# Side-chain changes in an antibody Fv against a cupin domain protein

The target was a cupin domain protein from *Fannyhessea vaginae*.

Target sequence: MPIQDEQTSRAFLGIVQNLPITREGIVSKVPFETKNMQVSVFSVAKGQEISEHTSPKAVIVTLISGALNFTVGQAVHHMVAGDFIYLAPNEPHALSACEDSRVQLVMFSAK

Starting Fv, numbered sequentially along each chain: VH: QVQLVQSGAEVKKPGASVKVSCKAFGYSFLFYYIHWVRQAPGQGLEWVGWILTDNGYTNYAQKFQGRVTMTRDTSISTAYMELSRLRSDDTAVYYCARRSVTTEFMDIWGQGTMVTVSS VL: DIQMTQSPSSVSASVGDRVTIACRASESIDGFLNWYQQRPGKAPQLLIYAASYLQSGVPSRFSGSGSGTDFTLTINSLQPEDFATYYCQQSYGLDWTFGGGTKLEIK

All structures and binding outcomes described here came from computation, not measurement.

## 1. VH Y57W / VL Y92F

As a variant of the starting design, VH Y57W / VL Y92F was predicted to be a stronger binder. In CDR-H2, VH Tyr57 had rested against target Met1, and tryptophan kept that contact while also reaching target Gln4 and Pro31. In CDR-L3, VL Tyr92 had only grazed target Lys35, and phenylalanine made no lasting contact.

The broader ring at VH 57 was the likelier source of the gain, although the changes were not tested separately. Both were carried forward, making this variant the reference, the best design so far.

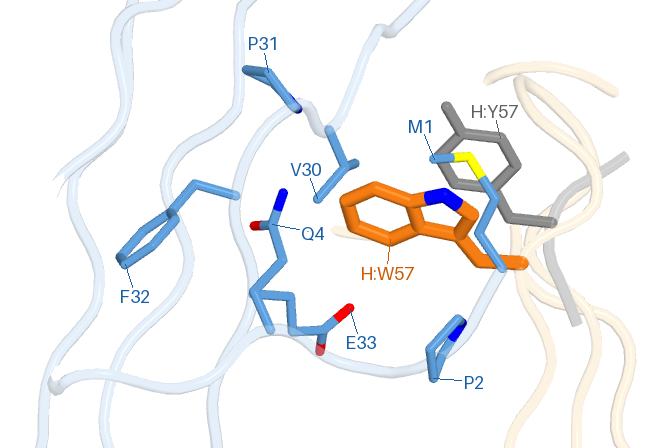
VH Y57W, with the old side chain in gray, the new one in orange, and target residues including Met1, Gln4 and Pro31 in blue. Each close-up shows one of several predicted models, with close polar atoms joined by dashes; some don't hold up in repeat predictions, and the text doesn't count them.

## 2. VH V101W / VL G31L

In the VH V101W / VL G31L variant, predicted binding was greatly diminished. VH Val101 in CDR-H3 had sat against target Val30, with its backbone hydrogen-bonded to target Gln38, while VL Gly31 in CDR-L1 had brushed target Pro56. The variant could not be placed reliably on the target. Both changes added bulk, so crowding at either site was plausible. Neither was kept.

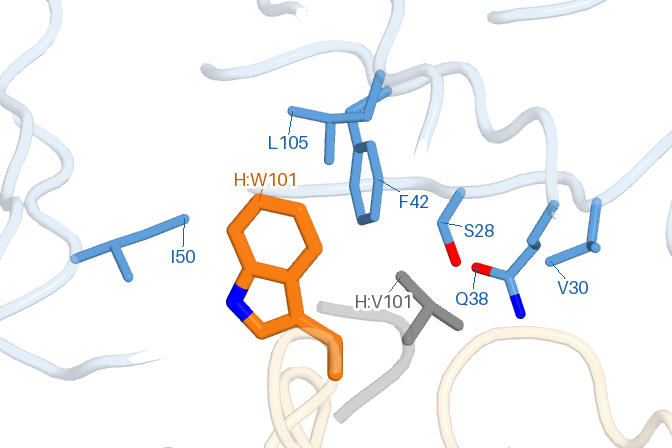
VH V101W among target Ser28, Val30, Gln38, Phe42, Ile50 and Leu105.

## 3. VH L30N / VL Y49W

With VH L30N / VL Y49W, predicted binding suffered badly. VH Leu30 in CDR-H1 had lain along a target strand, its side chain against target Val27 and its backbone hydrogen-bonded to target Ser28. The framework residue VL Tyr49 had leaned on target Thr54.

No dependable model of the new complex emerged. A polar asparagine may have been a poor partner for valine, or tryptophan may have been too large beside threonine. The reference stayed as it was.

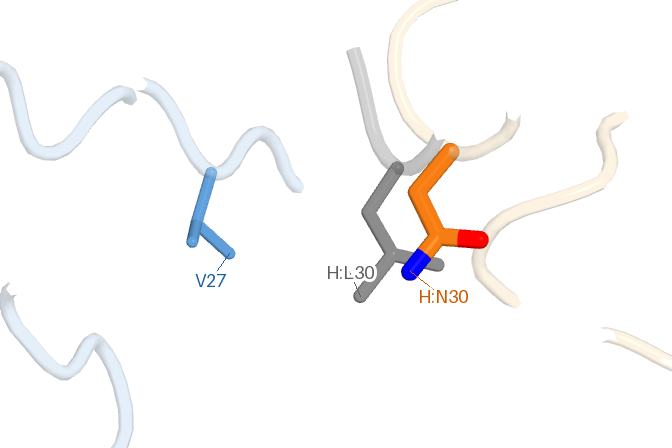
VH L30N beside target Val27.

## 4. VH L30F / VH T58I

Relative to the reference, VH L30F / VH T58I was a weaker predicted binder and was set aside. VH Phe30 lost the packing against target Val27 and the backbone hydrogen bonds to target Ser28, which it now only skimmed. In CDR-H2, VH 58 lightly touched target Met1 and Pro2 as either threonine or isoleucine.

The contacts pointed toward VH 30 without proving it responsible. A side-chain change can cost backbone bonds if it shifts how a loop sits.

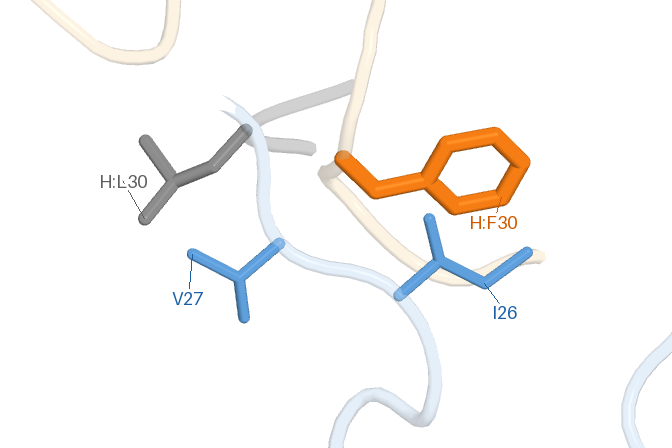
VH L30F next to target Ile26 and Val27.

## 5. VH E104W

The single change VH E104W sharply diminished predicted binding and was not kept. In CDR-H3, VH Glu104 had hydrogen-bonded to target Ser55 and lain against target Lys57, a natural setting for a carboxylate. With tryptophan, no convincing bound arrangement was found. The large neutral ring probably could not replace that polar chemistry.

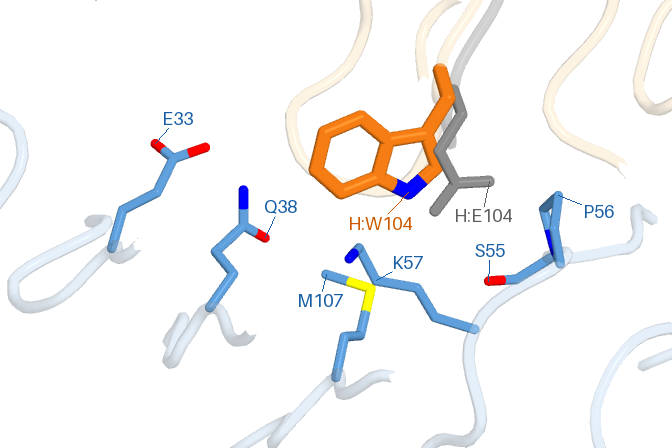
VH E104W with nearby target residues, including Ser55, Pro56, Lys57 and Met107.

## 6. VH F31M

With VH F31M, predicted binding was essentially unaffected. VH Phe31 in CDR-H1 had covered a hydrophobic patch formed by target Ile26, Phe42 and Ile50, and had also touched target Ser28. Methionine retained the hydrophobic contacts but not the serine.

Nearby, VH Val101 and Thr102 gained contact with target Phe42, while packing was lost between VH Ser28 and target Ile26 and between VH Thr102 and target Leu105. The patch therefore seemed to accept a sizeable nonpolar side chain without requiring a ring. With no clear gain, the reference kept phenylalanine.

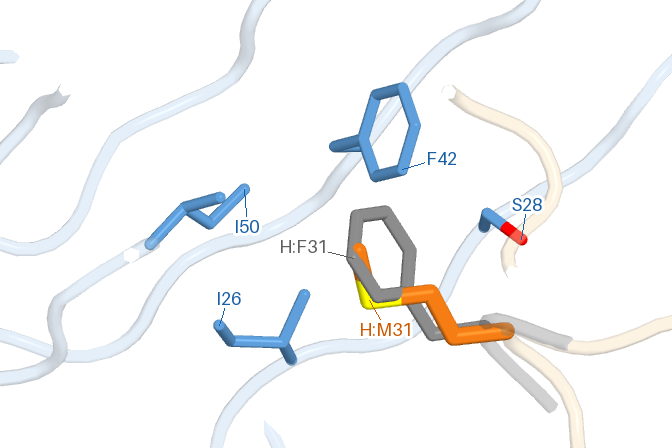
VH F31M against target Ile26, Ser28, Phe42 and Ile50.

## 7. VH G56Q

VH G56Q made a weaker predicted binder than the reference. Neither glycine nor glutamine at this CDR-H2 position touched the target consistently, so the contacts did not explain the loss. Glycine can adopt backbone angles that strain other residues, and the loop may have depended on that freedom. Glycine was retained.

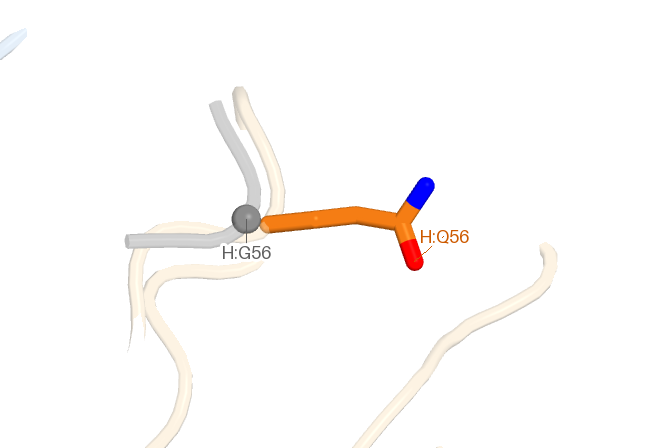
VH G56Q, with no target residue near enough to be drawn.

## 8. VH F31G / VH E104Q

In the VH F31G / VH E104Q variant, predicted binding fell steeply. Glycine removed the side chain that had covered target Ile26, Phe42 and Ile50, and glutamine removed the negative charge beside target Ser55 and Lys57. The modelled complex was too uncertain to interpret. Either loss could have mattered, so this discarded pair did not show whether glutamine alone would be tolerated.

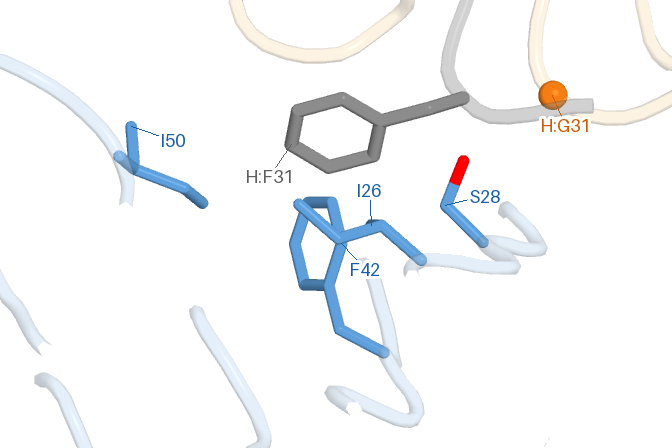
VH F31G facing target Ile26, Ser28, Phe42 and Ile50.

## 9. VH E104V

With VH E104V, predicted binding suffered heavily. Valine could not reproduce the glutamate's hydrogen bond to target Ser55 or complement the charge of target Lys57, and the Fv had no well-defined position on the target. A small and a large hydrophobic replacement had now both fared poorly, suggesting that lost polar chemistry mattered more than size. Glutamate stayed.

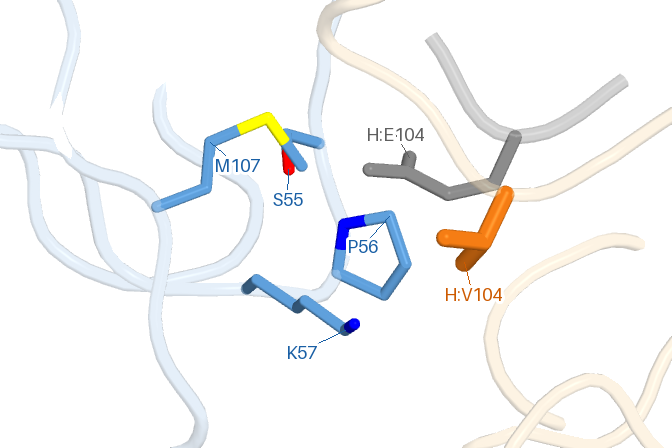
VH E104V near target Ser55, Pro56, Lys57 and Met107.

## 10. VH W50Q / VL F32H

Compared with the reference, VH W50Q / VL F32H was predicted to be a much weaker binder. VH Trp50 in CDR-H2 had pressed against target Ile3, whereas glutamine made only glancing contact with target Glu33. In CDR-L1, VL His32 still met target Pro56 and Lys57, as phenylalanine had.

Elsewhere, hydrogen bonds disappeared between VH Ser28 and target Ile26, VH Val101 and target Gln38, and VH Glu104 and target Ser55, although that glutamate gained contact with target Pro56. Such scattered losses suggested that the Fv had shifted, perhaps because the tryptophan had supported its loops. Neither change was isolated, and both were dropped.

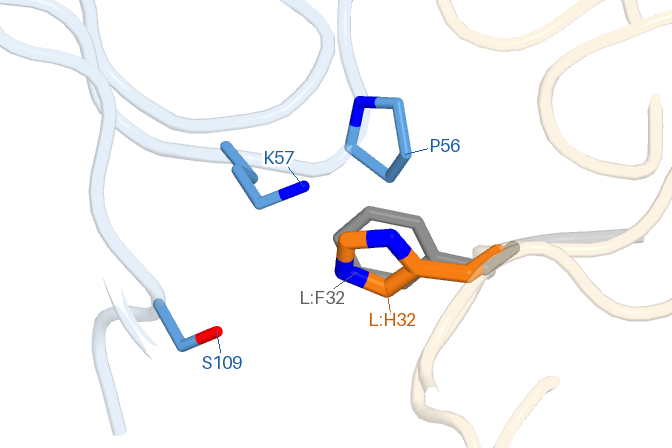
VL F32H alongside target Pro56, Lys57 and Ser109.

## 11. VL F32D / VL L94E

VL F32D / VL L94E left predicted binding severely diminished, and the reference stood. VL Phe32 had rested on target Pro56 and Lys57, and VL Leu94 in CDR-L3 on target Ile3 and Lys35. Although each acid was introduced near a lysine, no trustworthy complex resulted. Lysine has a long hydrocarbon stem, and here each had a nonpolar neighbour, so one or both sites probably favored hydrophobic cover over added charge.

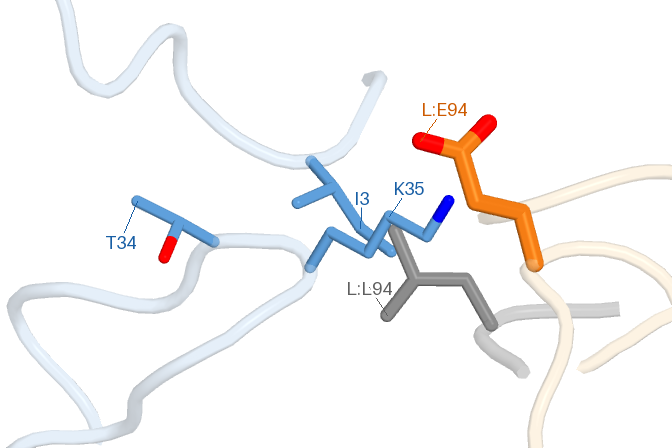
VL L94E close to target Ile3, Thr34 and Lys35.

## 12. VH S28K / VH G56W

With VH S28K / VH G56W, predicted binding deteriorated greatly. VH Ser28 in CDR-H1 had nestled against target Ile26 and hydrogen-bonded to the backbone of target Glu24 and Ile26, while VH Gly56 had made no stable contact.

The variant's placement was unreliable. Lysine may have been too long to reproduce the serine's close bonds, and replacing VH Gly56 had already been unfavorable by itself. Neither change was adopted.

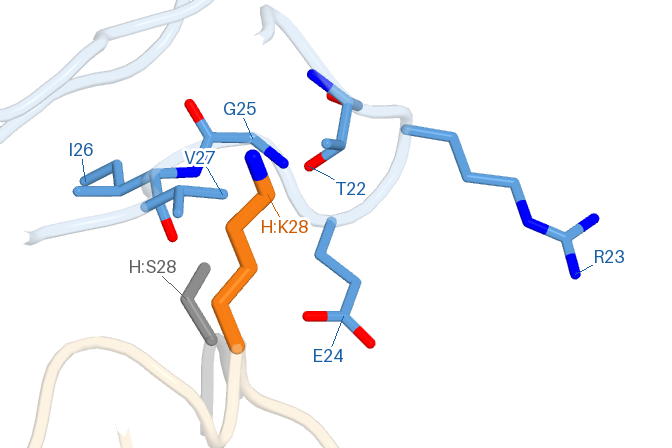
VH S28K, with the variant laid onto the reference's pose, near target Thr22 through Val27.

## 13. VH N55E

As a variant of the reference, VH N55E was a stronger predicted binder. In CDR-H2, VH Asn55 had scarcely reached target Val30. Glutamate hydrogen-bonded to that residue's backbone and lay against target Lys29, probably helped by its extra length and complementary charge.

VL Phe92 also came into contact with target Lys35, while VH Asp54 stopped packing against target Lys29 and VH Trp57 lost target Gln4. This variant became the reference.

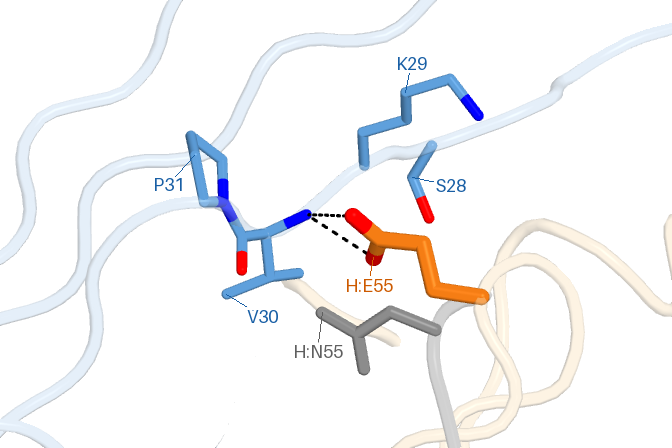
VH N55E beside target Ser28, Lys29, Val30 and Pro31.

## 14. VH D54S / VH W57R

In the VH D54S / VH W57R variant, predicted binding was enhanced. VH 54 exchanged a salt bridge with target Lys29 for a hydrogen bond to the backbone of target Ser28. VH 57 gave up packing against target Met1 and, as arginine, formed a hydrogen bond to the backbone of target Val30 and a salt bridge with target Glu33. VH Trp50 also settled against that glutamate.

Polar bonds along this stretch may have been worth more than contact with a potentially mobile chain end, though the credit belonged to the pair. Both changes entered the reference.

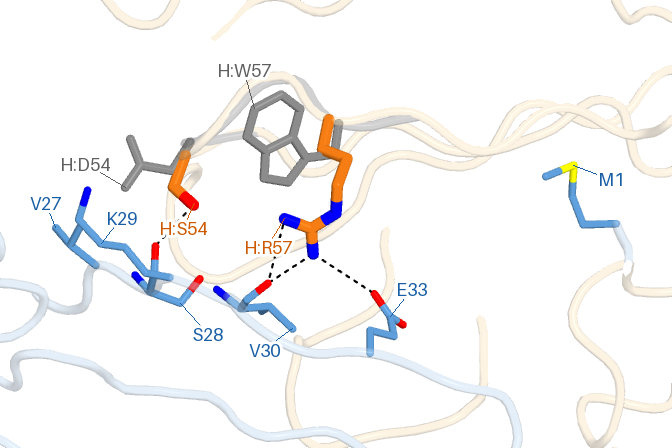
VH D54S / VH W57R with target residues including Met1, Ser28, Lys29, Val30 and Glu33.

## 15. VH L30W / VH L52H

With VH L30W / VH L52H, predicted binding suffered. VH Trp30 preserved leucine's contact with target Val27 and its backbone bonds to target Ser28, and also reached target Glu24. In CDR-H2, VH His52 stayed against target Val30, added contact with target Lys29 and hydrogen-bonded to target Ser28. VH Arg57 gained packing against target Val30.

These added contacts did not explain the decline. Strain or partial burial of the polar histidine might have outweighed them, and the pair was not kept.

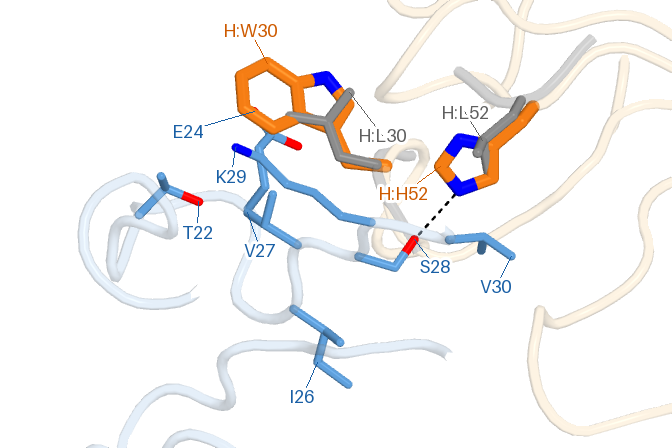
VH L30W / VH L52H with target residues including Glu24, Val27, Ser28, Lys29 and Val30.

## The final design and what the predictions favored

The best design was variant 14, which carried VH D54S/N55E/Y57R and VL Y92F relative to the start. It was predicted to bind far better than the starting Fv, with a confidently modelled interface.

Final sequence: VH: QVQLVQSGAEVKKPGASVKVSCKAFGYSFLFYYIHWVRQAPGQGLEWVGWILTSEGRTNYAQKFQGRVTMTRDTSISTAYMELSRLRSDDTAVYYCARRSVTTEFMDIWGQGTMVTVSS VL: DIQMTQSPSSVSASVGDRVTIACRASESIDGFLNWYQQRPGKAPQLLIYAASYLQSGVPSRFSGSGSGTDFTLTINSLQPEDFATYYCQQSFGLDWTFGGGTKLEIK

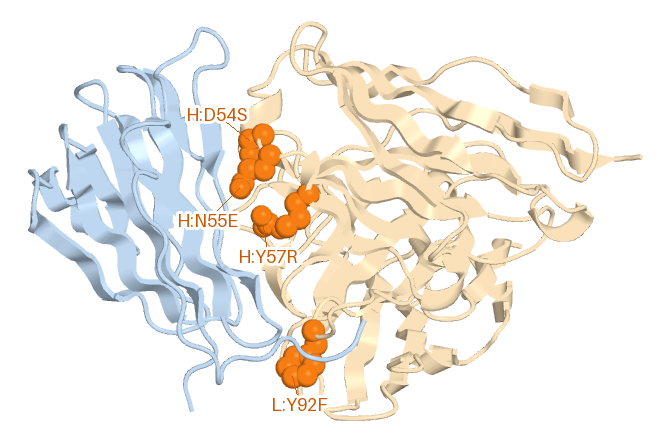
The final complex, with the target in pale blue, the Fv in pale orange and side chains that differ from the start as orange spheres.

Along target Glu24 to Ser28, the predictions favored a small hydrogen-bonding residue at VH 28 and leucine at VH 30, with phenylalanine or methionine at VH 31 covering target Ile26, Phe42 and Ile50. In CDR-H2, they favored serine at VH 54, glutamate at VH 55 and arginine at VH 57, which engaged the target's backbone and its Lys29 and Glu33. Single changes supported keeping glycine at VH 56 and especially glutamate at VH 104, beside target Ser55. Paired changes suggested, less directly, keeping hydrophobic VH Trp50, VH Val101, VL Phe32 and VL Leu94.

The predictions argued against hydrophobic replacements at VH 104 and, on paired evidence, against acids at the nonpolar VL contacts or larger rings at VH 30 and VH 101.